# Nanobody mutants against an HPr domain-containing protein

The target was an HPr domain-containing protein from Bacteria candidate phyla.

Target sequence: MIREKITILNENGLHALPASRFVRLAEKFKSDVTIAKDDVEVSGKSIMGILTLACEKGSKVVLTTSGDDEEKAMNALRKILEGQD

Starting nanobody, numbered sequentially rather than by an antibody scheme: EVQLVESGGGLVQPGGSLRLSCAASGRTSGIAAMAWYRQAPGKGRELVAGILGSGGTLYADSVKGRFTISRDNAKNTLYLQMNSLRPEDTAVYYCAALVLRPAYDGSGKYVLKTYWGQGTLVTVSS

This is the structural model for those sequences.
Amino acid sequence: MIREKITILNENGLHALPASRFVRLAEKFKSDVTIAKDDVEVSGKSIMGILTLACEKGSKVVLTTSGDDEEKAMNALRKILEGQD
Amino acid sequence: EVQLVESGGGLVQPGGSLRLSCAASGRTSGIAAMAWYRQAPGKGRELVAGILGSGGTLYADSVKGRFTISRDNAKNTLYLQMNSLRPEDTAVYYCAALVLRPAYDGSGKYVLKTYWGQGTLVTVSS
């Protein structure tokens, strides 16, 4: 299990397109993925959950990955949150 | 807890229209978003359309321009207007409510829990 505090640097936060990219990428990993903001936790594989968090640029979140590919999942998903491809 | 009751499904010819309704009752405080999902035989459940508490909407690519999601907050009712229906729209349609609930593990955290209705069948066939 890997747990990281991440400040969202993506200019659009986790709206529409970034949220869709995040979920599609998360679904490719076998690891469980959760993301939390303000003590509200949602599945990182749920598009409606992600959108409900209402993350903006500058939001502080806790990303958690757990499973056989947890390191690959964390690295890939962190890039989306920090505004990288 | 939260109870969701769908209605409005039925048999319709291709090109026709249907309007689905979902009445939410019980402990409706904490509803953060609502959505319509569908499940065709032998397939997984897929998102059709969603609406956030802010009013923002999301549609599956396959239904954009044909389906419209809306919500009447005074009646706690979610709607899906389905126009230009196609045979591939045939499925059981489910109402979902995403609700903030305590984690019940002593952490003081909340989880976003999804509640489902019983489903309403939509059949698009000649």
């Amino acid at each position: 299990m890997i747990r990281e505090k991440i400040t969202i640097l993506n200019e659009n936060g986790l709206h529409a397109l970034p949220a869709s990219r995040f979920v599609r990428l998360a679904e490719k990993f076998k690891s469980d993925v959760t993301i939390a903001k303000d003590d509200v936790e949602v599945s990182g594989k749920s598009i409606m959950g992600i959108l409900t968090l209402a993350c903006e640029k500058g939001s502080k979140v806790v990303l958690t990955t757990s499973g056989d590919d947890e390191e690959k999942a964390m690295n890939a998903l962190r890039k989306i949150l920090e505004g990288q491809d | 807890e939260v109870q969701l009751v769908e209605s409005g499904g039925g048999l319709v010819q291709p090109g026709g229209s249907l309007r689905l309704s979902c009445a939410a009752s019980g402990r409706t405080s904490g509803i953060a978003a609502m959505a319509w999902y569908r499940q065709a035989p032998g397939k997984g459940r897929e998102l059709v359309a969603g609406i956030l508490g802010s009013g923002g909407t999301l549609y599956a690519d396959s239904v954009k321009g044909r389906f419209t999601i809306s919500r009447d907050n005074a009646k706690n009712t979610l709607y899906l207007q389905m126009n230009s229906l196609r045979p591939e729209d045939t499925a059981v349609y489910y109402c979902a409510a995403l609700v903030l609930r305590p984690a019940y593990d002593g952490s003081g955290k909340y989880v976003l829990k999804t509640y489902w209705g019983q489903g309403t069948l939509v059949t698009v066939s000649s």

Every structure and effect described here was predicted, and none was measured.

## p.Ala103Asn + p.Ser107Pro

In the model, p.Ala103Asn + p.Ser107Pro left the binder holding the target far more tightly. Neither CDR3 position had made steady contact before. Now Asn103 hydrogen-bonded to target Glu41, and the Pro107 ring rested against target Ala36, Glu41 and Val62. Elsewhere, binder Ala35 reached target Met48, and binder Leu58 shifted from target Ile47 to Met48 and Leu51. This mutant alone could not apportion the gain, and both mutations entered the working design.

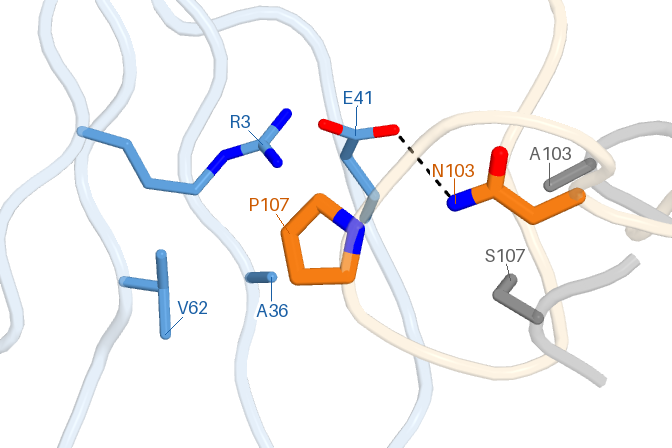
p.Ala103Asn + p.Ser107Pro near target Arg3, Ala36, Glu41 and Val62, with the old binder laid onto the new pose (old side chains gray, new orange, target blue). These views use one predicted model apiece and draw its polar contacts as dashes; the description keeps to bonds found in a majority of the models.

## p.Gly30Ser + p.Ala32Arg + p.Asp105Tyr

On this prediction, p.Gly30Ser + p.Ala32Arg + p.Asp105Tyr made binding stronger. In CDR1, position 30 still had no steady contact, and position 32 still only grazed target Thr52. In CDR3, Tyr105 lost the aspartate's faint contact with target Arg3. The contacts did not explain the gain, but all three mutations were carried forward.

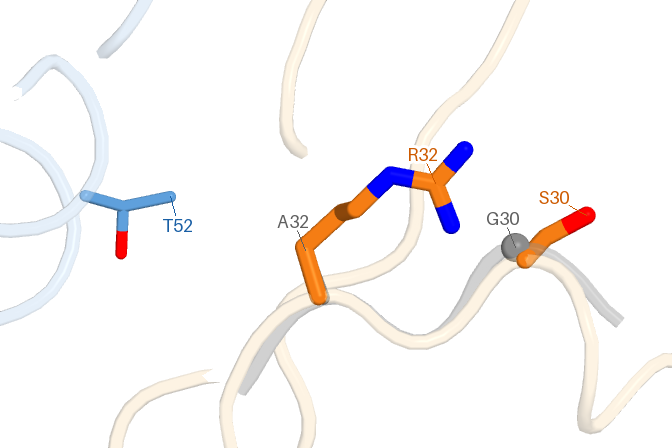
p.Gly30Ser + p.Ala32Arg, shown with target Thr52.

## p.Arg32His + p.Met34Tyr + p.Leu100Met

Status of p.Arg32His + p.Met34Tyr + p.Leu100Met: predicted affinity stayed near that of the working design. CDR1 positions 32 and 34 remained at the fringes of target Thr52 and Met48, respectively. In CDR3, Met100 lay against target Val40 as leucine had, suggesting that either hydrophobic side chain could serve. Binder Tyr37 also met target Met48. The mutant was not kept.

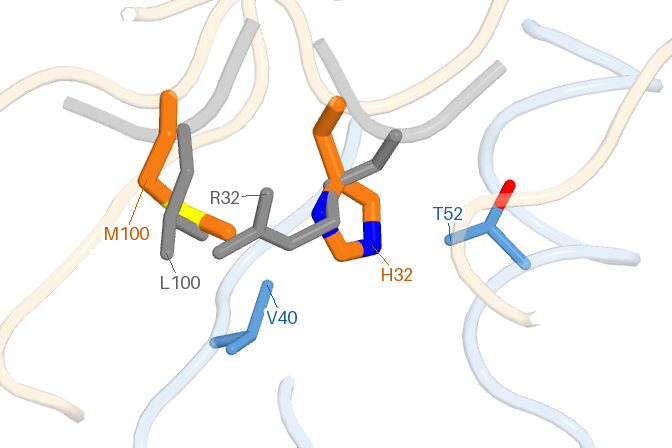
p.Arg32His + p.Leu100Met with target Val40 and Thr52.

## p.Leu112Pro

The short version for p.Leu112Pro: far worse predicted binding. Leu112 in CDR3 had nestled against target Val40, Val42 and Thr52 while its backbone hydrogen-bonded to that of target Glu41. The mutant could not be placed reliably on the target. Proline lacks an amide hydrogen and restricts the backbone, so it probably disrupted this strand pairing. Leucine stayed.

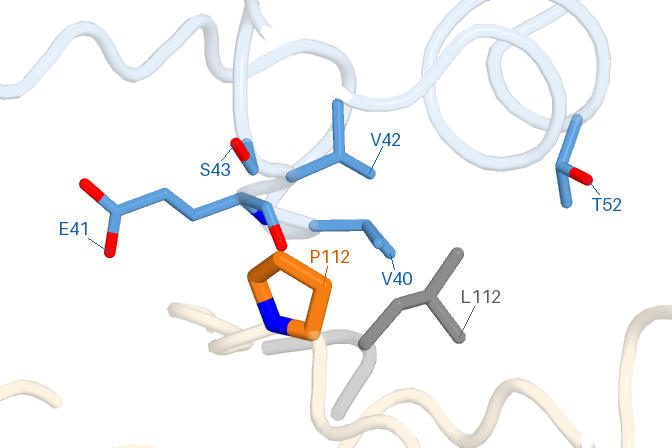
p.Leu112Pro laid onto the earlier design's pose, beside target Val40, Glu41, Val42, Ser43 and Thr52.

## p.Arg32Tyr + p.Gly108Arg + p.Lys109Tyr

As modelled, p.Arg32Tyr + p.Gly108Arg + p.Lys109Tyr left the binder attached far less tightly. Binder Tyr32 settled against target Thr52, and binder Tyr37 against target Met48. In CDR3, Arg108 only brushed target Asp39, as glycine had, while Tyr109 still touched Asp39 but lost the backbone hydrogen bond to it. Binder Asn103 lost its bond to target Glu41, and binder Pro107 left target Glu41 and Val62. A disturbed CDR3 may have outweighed the new aromatic contacts. The mutant was dropped.

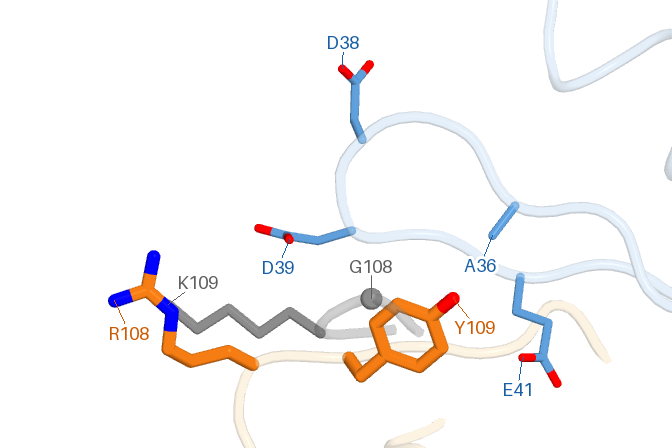
p.Gly108Arg + p.Lys109Tyr near target Ala36, Asp38, Asp39 and Glu41.

## p.Leu112Phe

On this prediction, p.Leu112Phe made binding much weaker. Phe112 kept leucine's packing partners and its backbone bond to target Glu41, and also reached target Leu53. However, binder Leu98 moved from target Met48 to Thr52. The larger, rigid ring may have fitted poorly and displaced neighbouring packing, despite touching more of the target. Leu112 was retained.

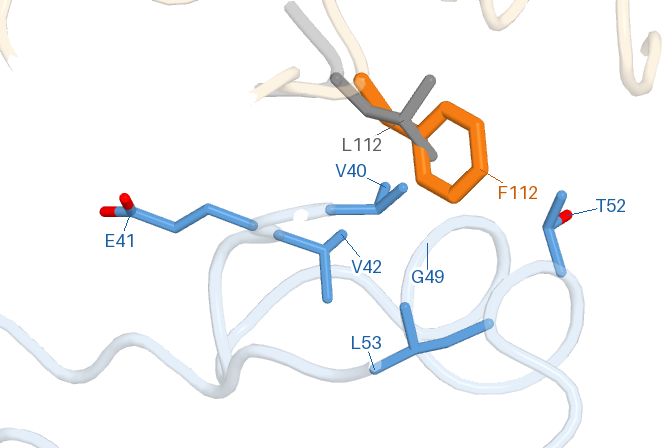
p.Leu112Phe among target Val40, Glu41, Val42, Gly49, Thr52 and Leu53.

## p.Gly106Val + p.Lys109Pro

Status of p.Gly106Val + p.Lys109Pro: computed affinity fell below that of the working design. In CDR3, Val106 lost glycine's glancing contacts with target Arg3 and Glu41. Pro109 stayed against target Asp39 but without the backbone hydrogen bond, and binder Pro107 withdrew from target Glu41 and Val62. Both mutations restricted backbone freedom and may have hindered the loop's fit. Neither was kept.

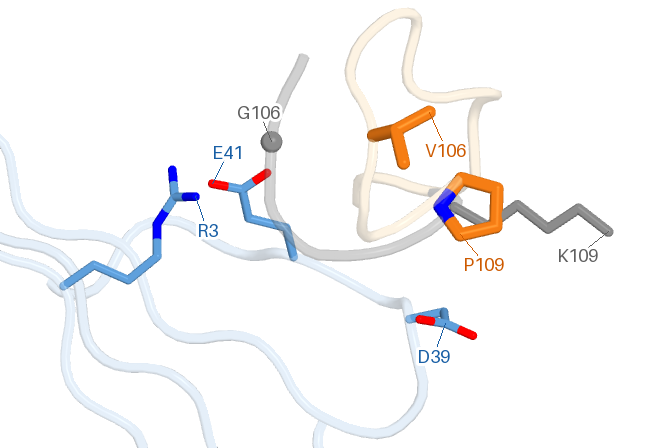
p.Gly106Val + p.Lys109Pro with target Arg3, Asp39 and Glu41.

## p.Pro107Ser

The short version for p.Pro107Ser: little change in expected binding. Binder Pro107 had lain against target Arg3, Ala36, Glu41 and Val62. The restored serine kept the Arg3 contact and hydrogen-bonded to Glu41 through both backbone and side chain, while binder Asn103 lost its own bond to that residue. Proline thus appeared dispensable in this background, perhaps because polar contacts replaced its packing. The working design kept Pro107.

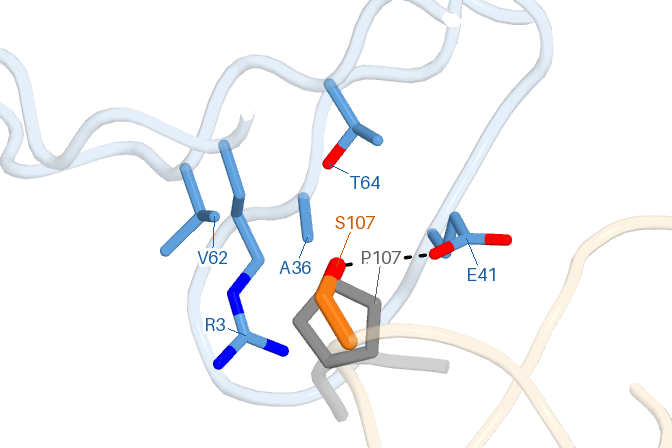
p.Pro107Ser near target Arg3, Ala36, Glu41, Val62 and Thr64.

## p.Leu112Arg

By computation, p.Leu112Arg left the binder holding on far less tightly. No dependable bound arrangement emerged. Binder Leu112 had occupied a largely nonpolar patch formed by target Val40, Val42 and Thr52, where a long, charged side chain was probably hard to fit and costly to bury. The mutation was discarded.

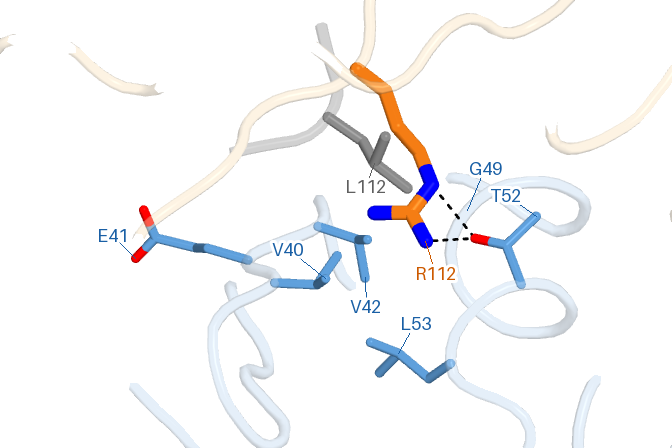
p.Leu112Arg with target Val40, Glu41, Val42, Gly49, Thr52 and Leu53.

## p.Ile51Val

On this prediction, p.Ile51Val made essentially no difference to binding. Both residues at this CDR2 position only skimmed target Met48, so shortening the side chain probably removed little from the interface. Ile51 stayed.

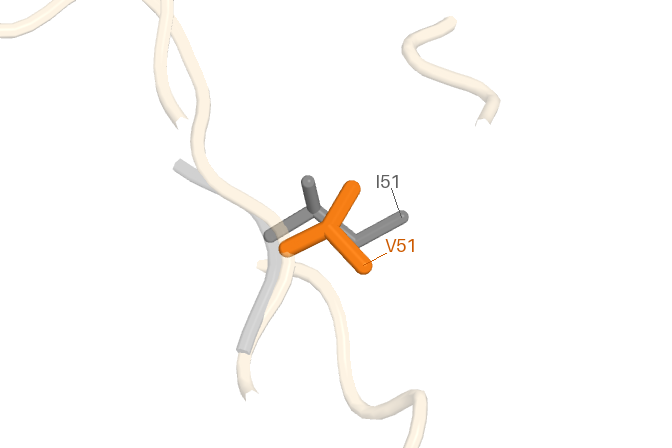
p.Ile51Val, with no target residue close enough to be drawn.

## p.Pro107Leu + p.Tyr110Phe

Status of p.Pro107Leu + p.Tyr110Phe: modelled affinity was roughly retained. Binder Leu107 kept contact with target Arg3 and Val62, and exchanged packing against Ala36 and Glu41 for a backbone hydrogen bond to Glu41. Binder Phe110 lost tyrosine's contact with target Val40 but preserved the backbone bonds to Asp39 and Glu41. That pairing evidently did not need the tyrosine hydroxyl. The working design was unchanged.

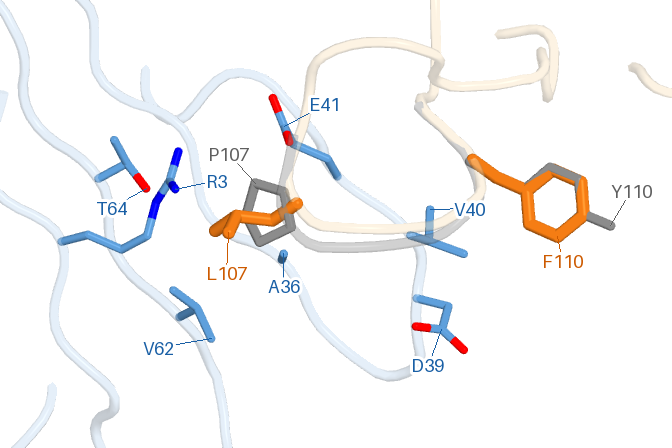
p.Pro107Leu + p.Tyr110Phe beside target residues including Arg3, Asp39, Val40, Glu41 and Val62.

## p.Gly50Trp + p.Leu98Met

The short version for p.Gly50Trp + p.Leu98Met: much worse computed binding. Gly50 in CDR2 had scarcely reached target Met48, whereas Trp50 pressed against Met48 and Leu51 and hydrogen-bonded to Thr52. Met98 in CDR3 kept the Met48 contact and added target Gly49. Binder Ala33 and Leu58 newly met target Thr52 and Ala16, respectively.

Against these gains, binder Leu47 and Leu58 lost target Met48, and binder Leu52 lost target Leu51. The added bulk may have pushed the target helix away from these leucines, although neither mutation was tested alone. Both were dropped.

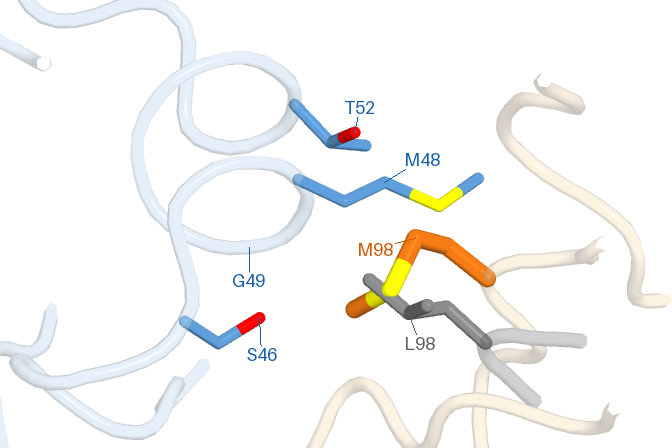
p.Leu98Met near target Ser46, Met48, Gly49 and Thr52.

## p.Met34Asp + p.Tyr110Phe + p.Leu112Tyr

In the model, p.Met34Asp + p.Tyr110Phe + p.Leu112Tyr left the binder less tightly bound. Binder Asp34 remained marginal to target Met48, binder Phe110 and Tyr112 kept their predecessors' packing and backbone bonds, and binder Leu52 gained contact with Met48. These contacts did not account for the loss. An oversized ring at 112 or the new charge in CDR1 could have contributed. The mutant was set aside.

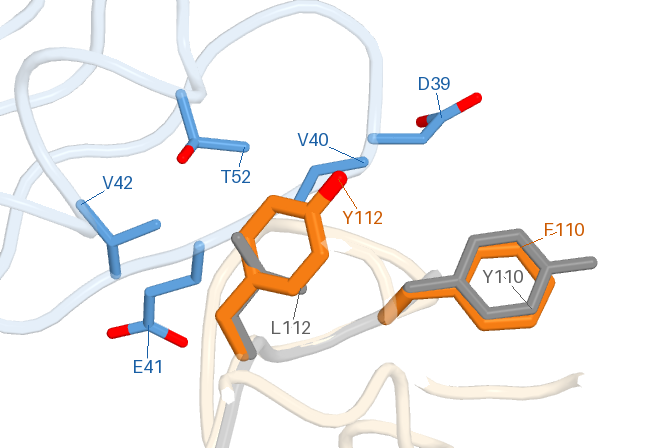
p.Tyr110Phe + p.Leu112Tyr with target Asp39, Val40, Glu41, Val42 and Thr52.

## p.Ala33Ile + p.Gly108Arg

On this prediction, p.Ala33Ile + p.Gly108Arg made binding far weaker. Ala33 in CDR1 had lightly touched target Met48 and Thr52, and Gly108 in CDR3 had grazed target Asp39. The mutant gave no trustworthy complex. Either larger side chain might have interfered; Arg108 had now appeared in two strongly disfavoured mutants, but never alone. Neither mutation was adopted.

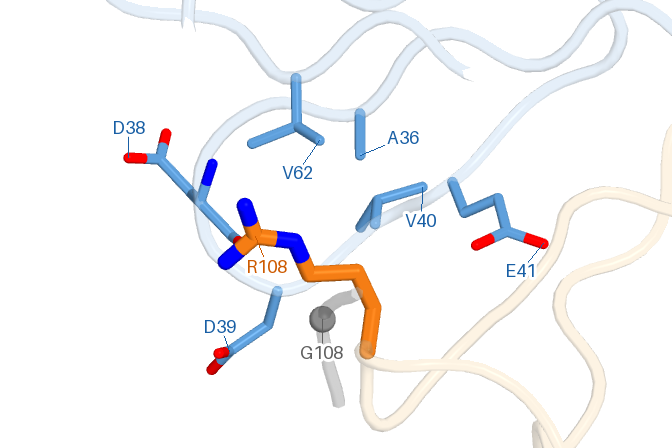
p.Gly108Arg near target Ala36, Asp38, Asp39, Val40, Glu41 and Val62.

## p.Leu58Ile

Status of p.Leu58Ile: expected affinity remained about level with the working design. Leu58 in CDR2 had touched target Met48 and Leu51, while isoleucine reached only Leu51. Other binder residues around Met48 may have made the lost contact expendable. Leu58 was kept.

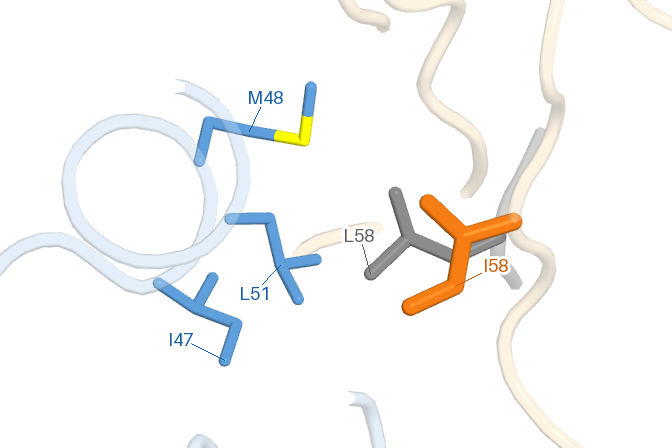
p.Leu58Ile beside target Ile47, Met48 and Leu51.

## p.Gly108Ala

The short version for p.Gly108Ala: better predicted binding. Where glycine had only brushed target Asp39, binder Ala108 sat against Asp39, Val40 and Glu41. Its methyl group probably filled a small gap and may have steadied CDR3. The gain came even though binder Asn103 lost its hydrogen bond to target Glu41 and binder Pro107 left target Glu41 and Val62. Ala108 joined the working design.

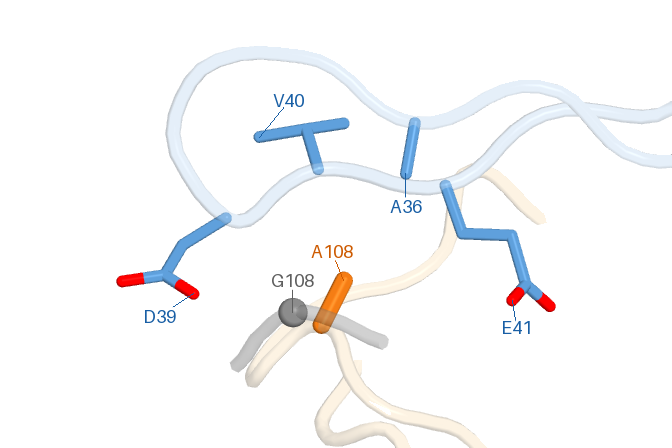
p.Gly108Ala with target Ala36, Asp39, Val40 and Glu41.

## p.Ala108Trp + p.Lys109Arg

As computed, p.Ala108Trp + p.Lys109Arg left the binder holding the target about as tightly. Binder Trp108 kept target Asp39 and Glu41, lost Val40, and extended to Arg3, Ala36 and Val62. Binder Arg109 preserved lysine's contacts with target Asp39 and added further backbone hydrogen bonding to it, while binder Leu47 reached target Ile47. Position 108 could therefore accommodate bulk, at least alongside Arg109, but the broader contact brought no clear benefit. The pair was not carried forward.

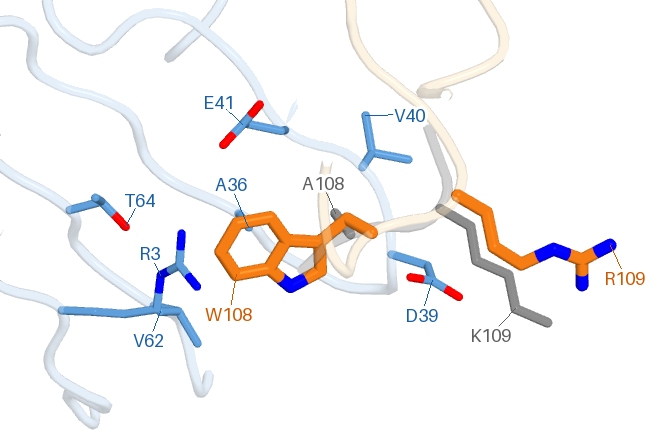
p.Ala108Trp + p.Lys109Arg among target residues including Arg3, Ala36, Asp39, Glu41 and Val62.

## p.Gly53Arg + p.Lys113Glu

On this prediction, p.Gly53Arg + p.Lys113Glu made binding weaker. Neither position 53 in CDR2 nor 113 in CDR3 had steady target contact before or after. Yet binder Ala35 lost target Met48, and binder Leu58 lost target Met48 and Leu51. The effect was presumably indirect, perhaps through loop shape or charge distribution. Both mutations were discarded.

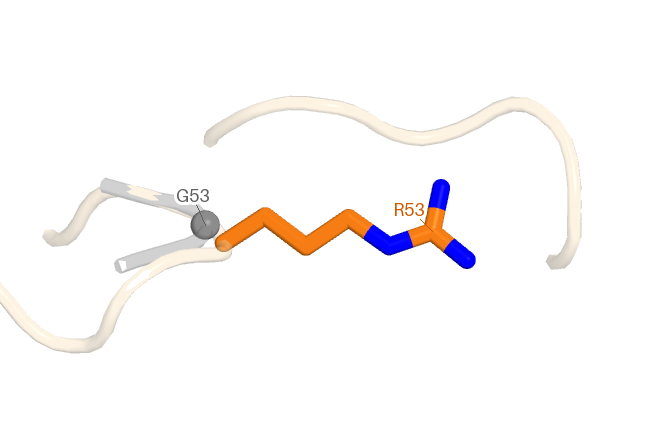
p.Gly53Arg, with no target residue near enough to be shown.

## The final design

The best design overall carried p.Gly30Ser + p.Ala32Arg + p.Ala103Asn + p.Asp105Tyr + p.Ser107Pro + p.Gly108Ala. It was predicted to bind far better than the starting nanobody, with a confidently modelled interface.

Final sequence: EVQLVESGGGLVQPGGSLRLSCAASGRTSSIRAMAWYRQAPGKGRELVAGILGSGGTLYADSVKGRFTISRDNAKNTLYLQMNSLRPEDTAVYYCAALVLRPNYYGPAKYVLKTYWGQGTLVTVSS

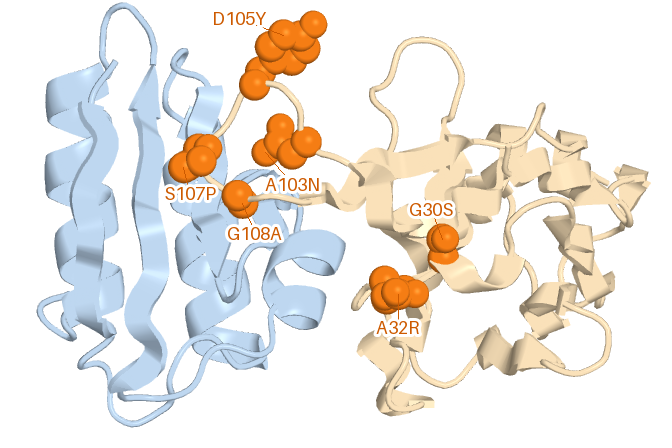
The whole final complex, with the target pale blue, the binder pale orange and side chains that differ from the start as orange spheres.

## What the predictions favoured

The predictions favoured a CDR3 running along the target's loop and strand at Asp39 to Val42, held by backbone hydrogen bonds from binder positions 109, 110 and 112. Leucine suited 112 best, against target Val40, Val42 and Thr52. Alanine improved on glycine at 108, and tryptophan there was tolerated together with Arg109. Lysine or arginine preserved the backbone bond at 109, and tyrosine or phenylalanine served at 110. Position 107 accepted proline, serine or leucine, which hinted that Asn103 mattered to the first gain, although its hydrogen bond proved dispensable.

They also favoured hydrophobic cover for the target helix at Met48 and Leu51, supplied by binder Ala35, Leu47, Leu52, Leu58 and Leu98, with isoleucine tolerated at 58. Leucine or methionine at binder position 100 covered target Val40.

The clearest things to avoid were proline, arginine and phenylalanine at binder position 112. Other warnings came only from combined mutations, including Tyr112, Arg108, tyrosine or proline at 109, added bulk at 33 or 50, and Arg53 with Glu113. Extra contacts did not reliably improve predicted binding, and mutants that lost backbone pairing or much of the packing around the helix fared worse.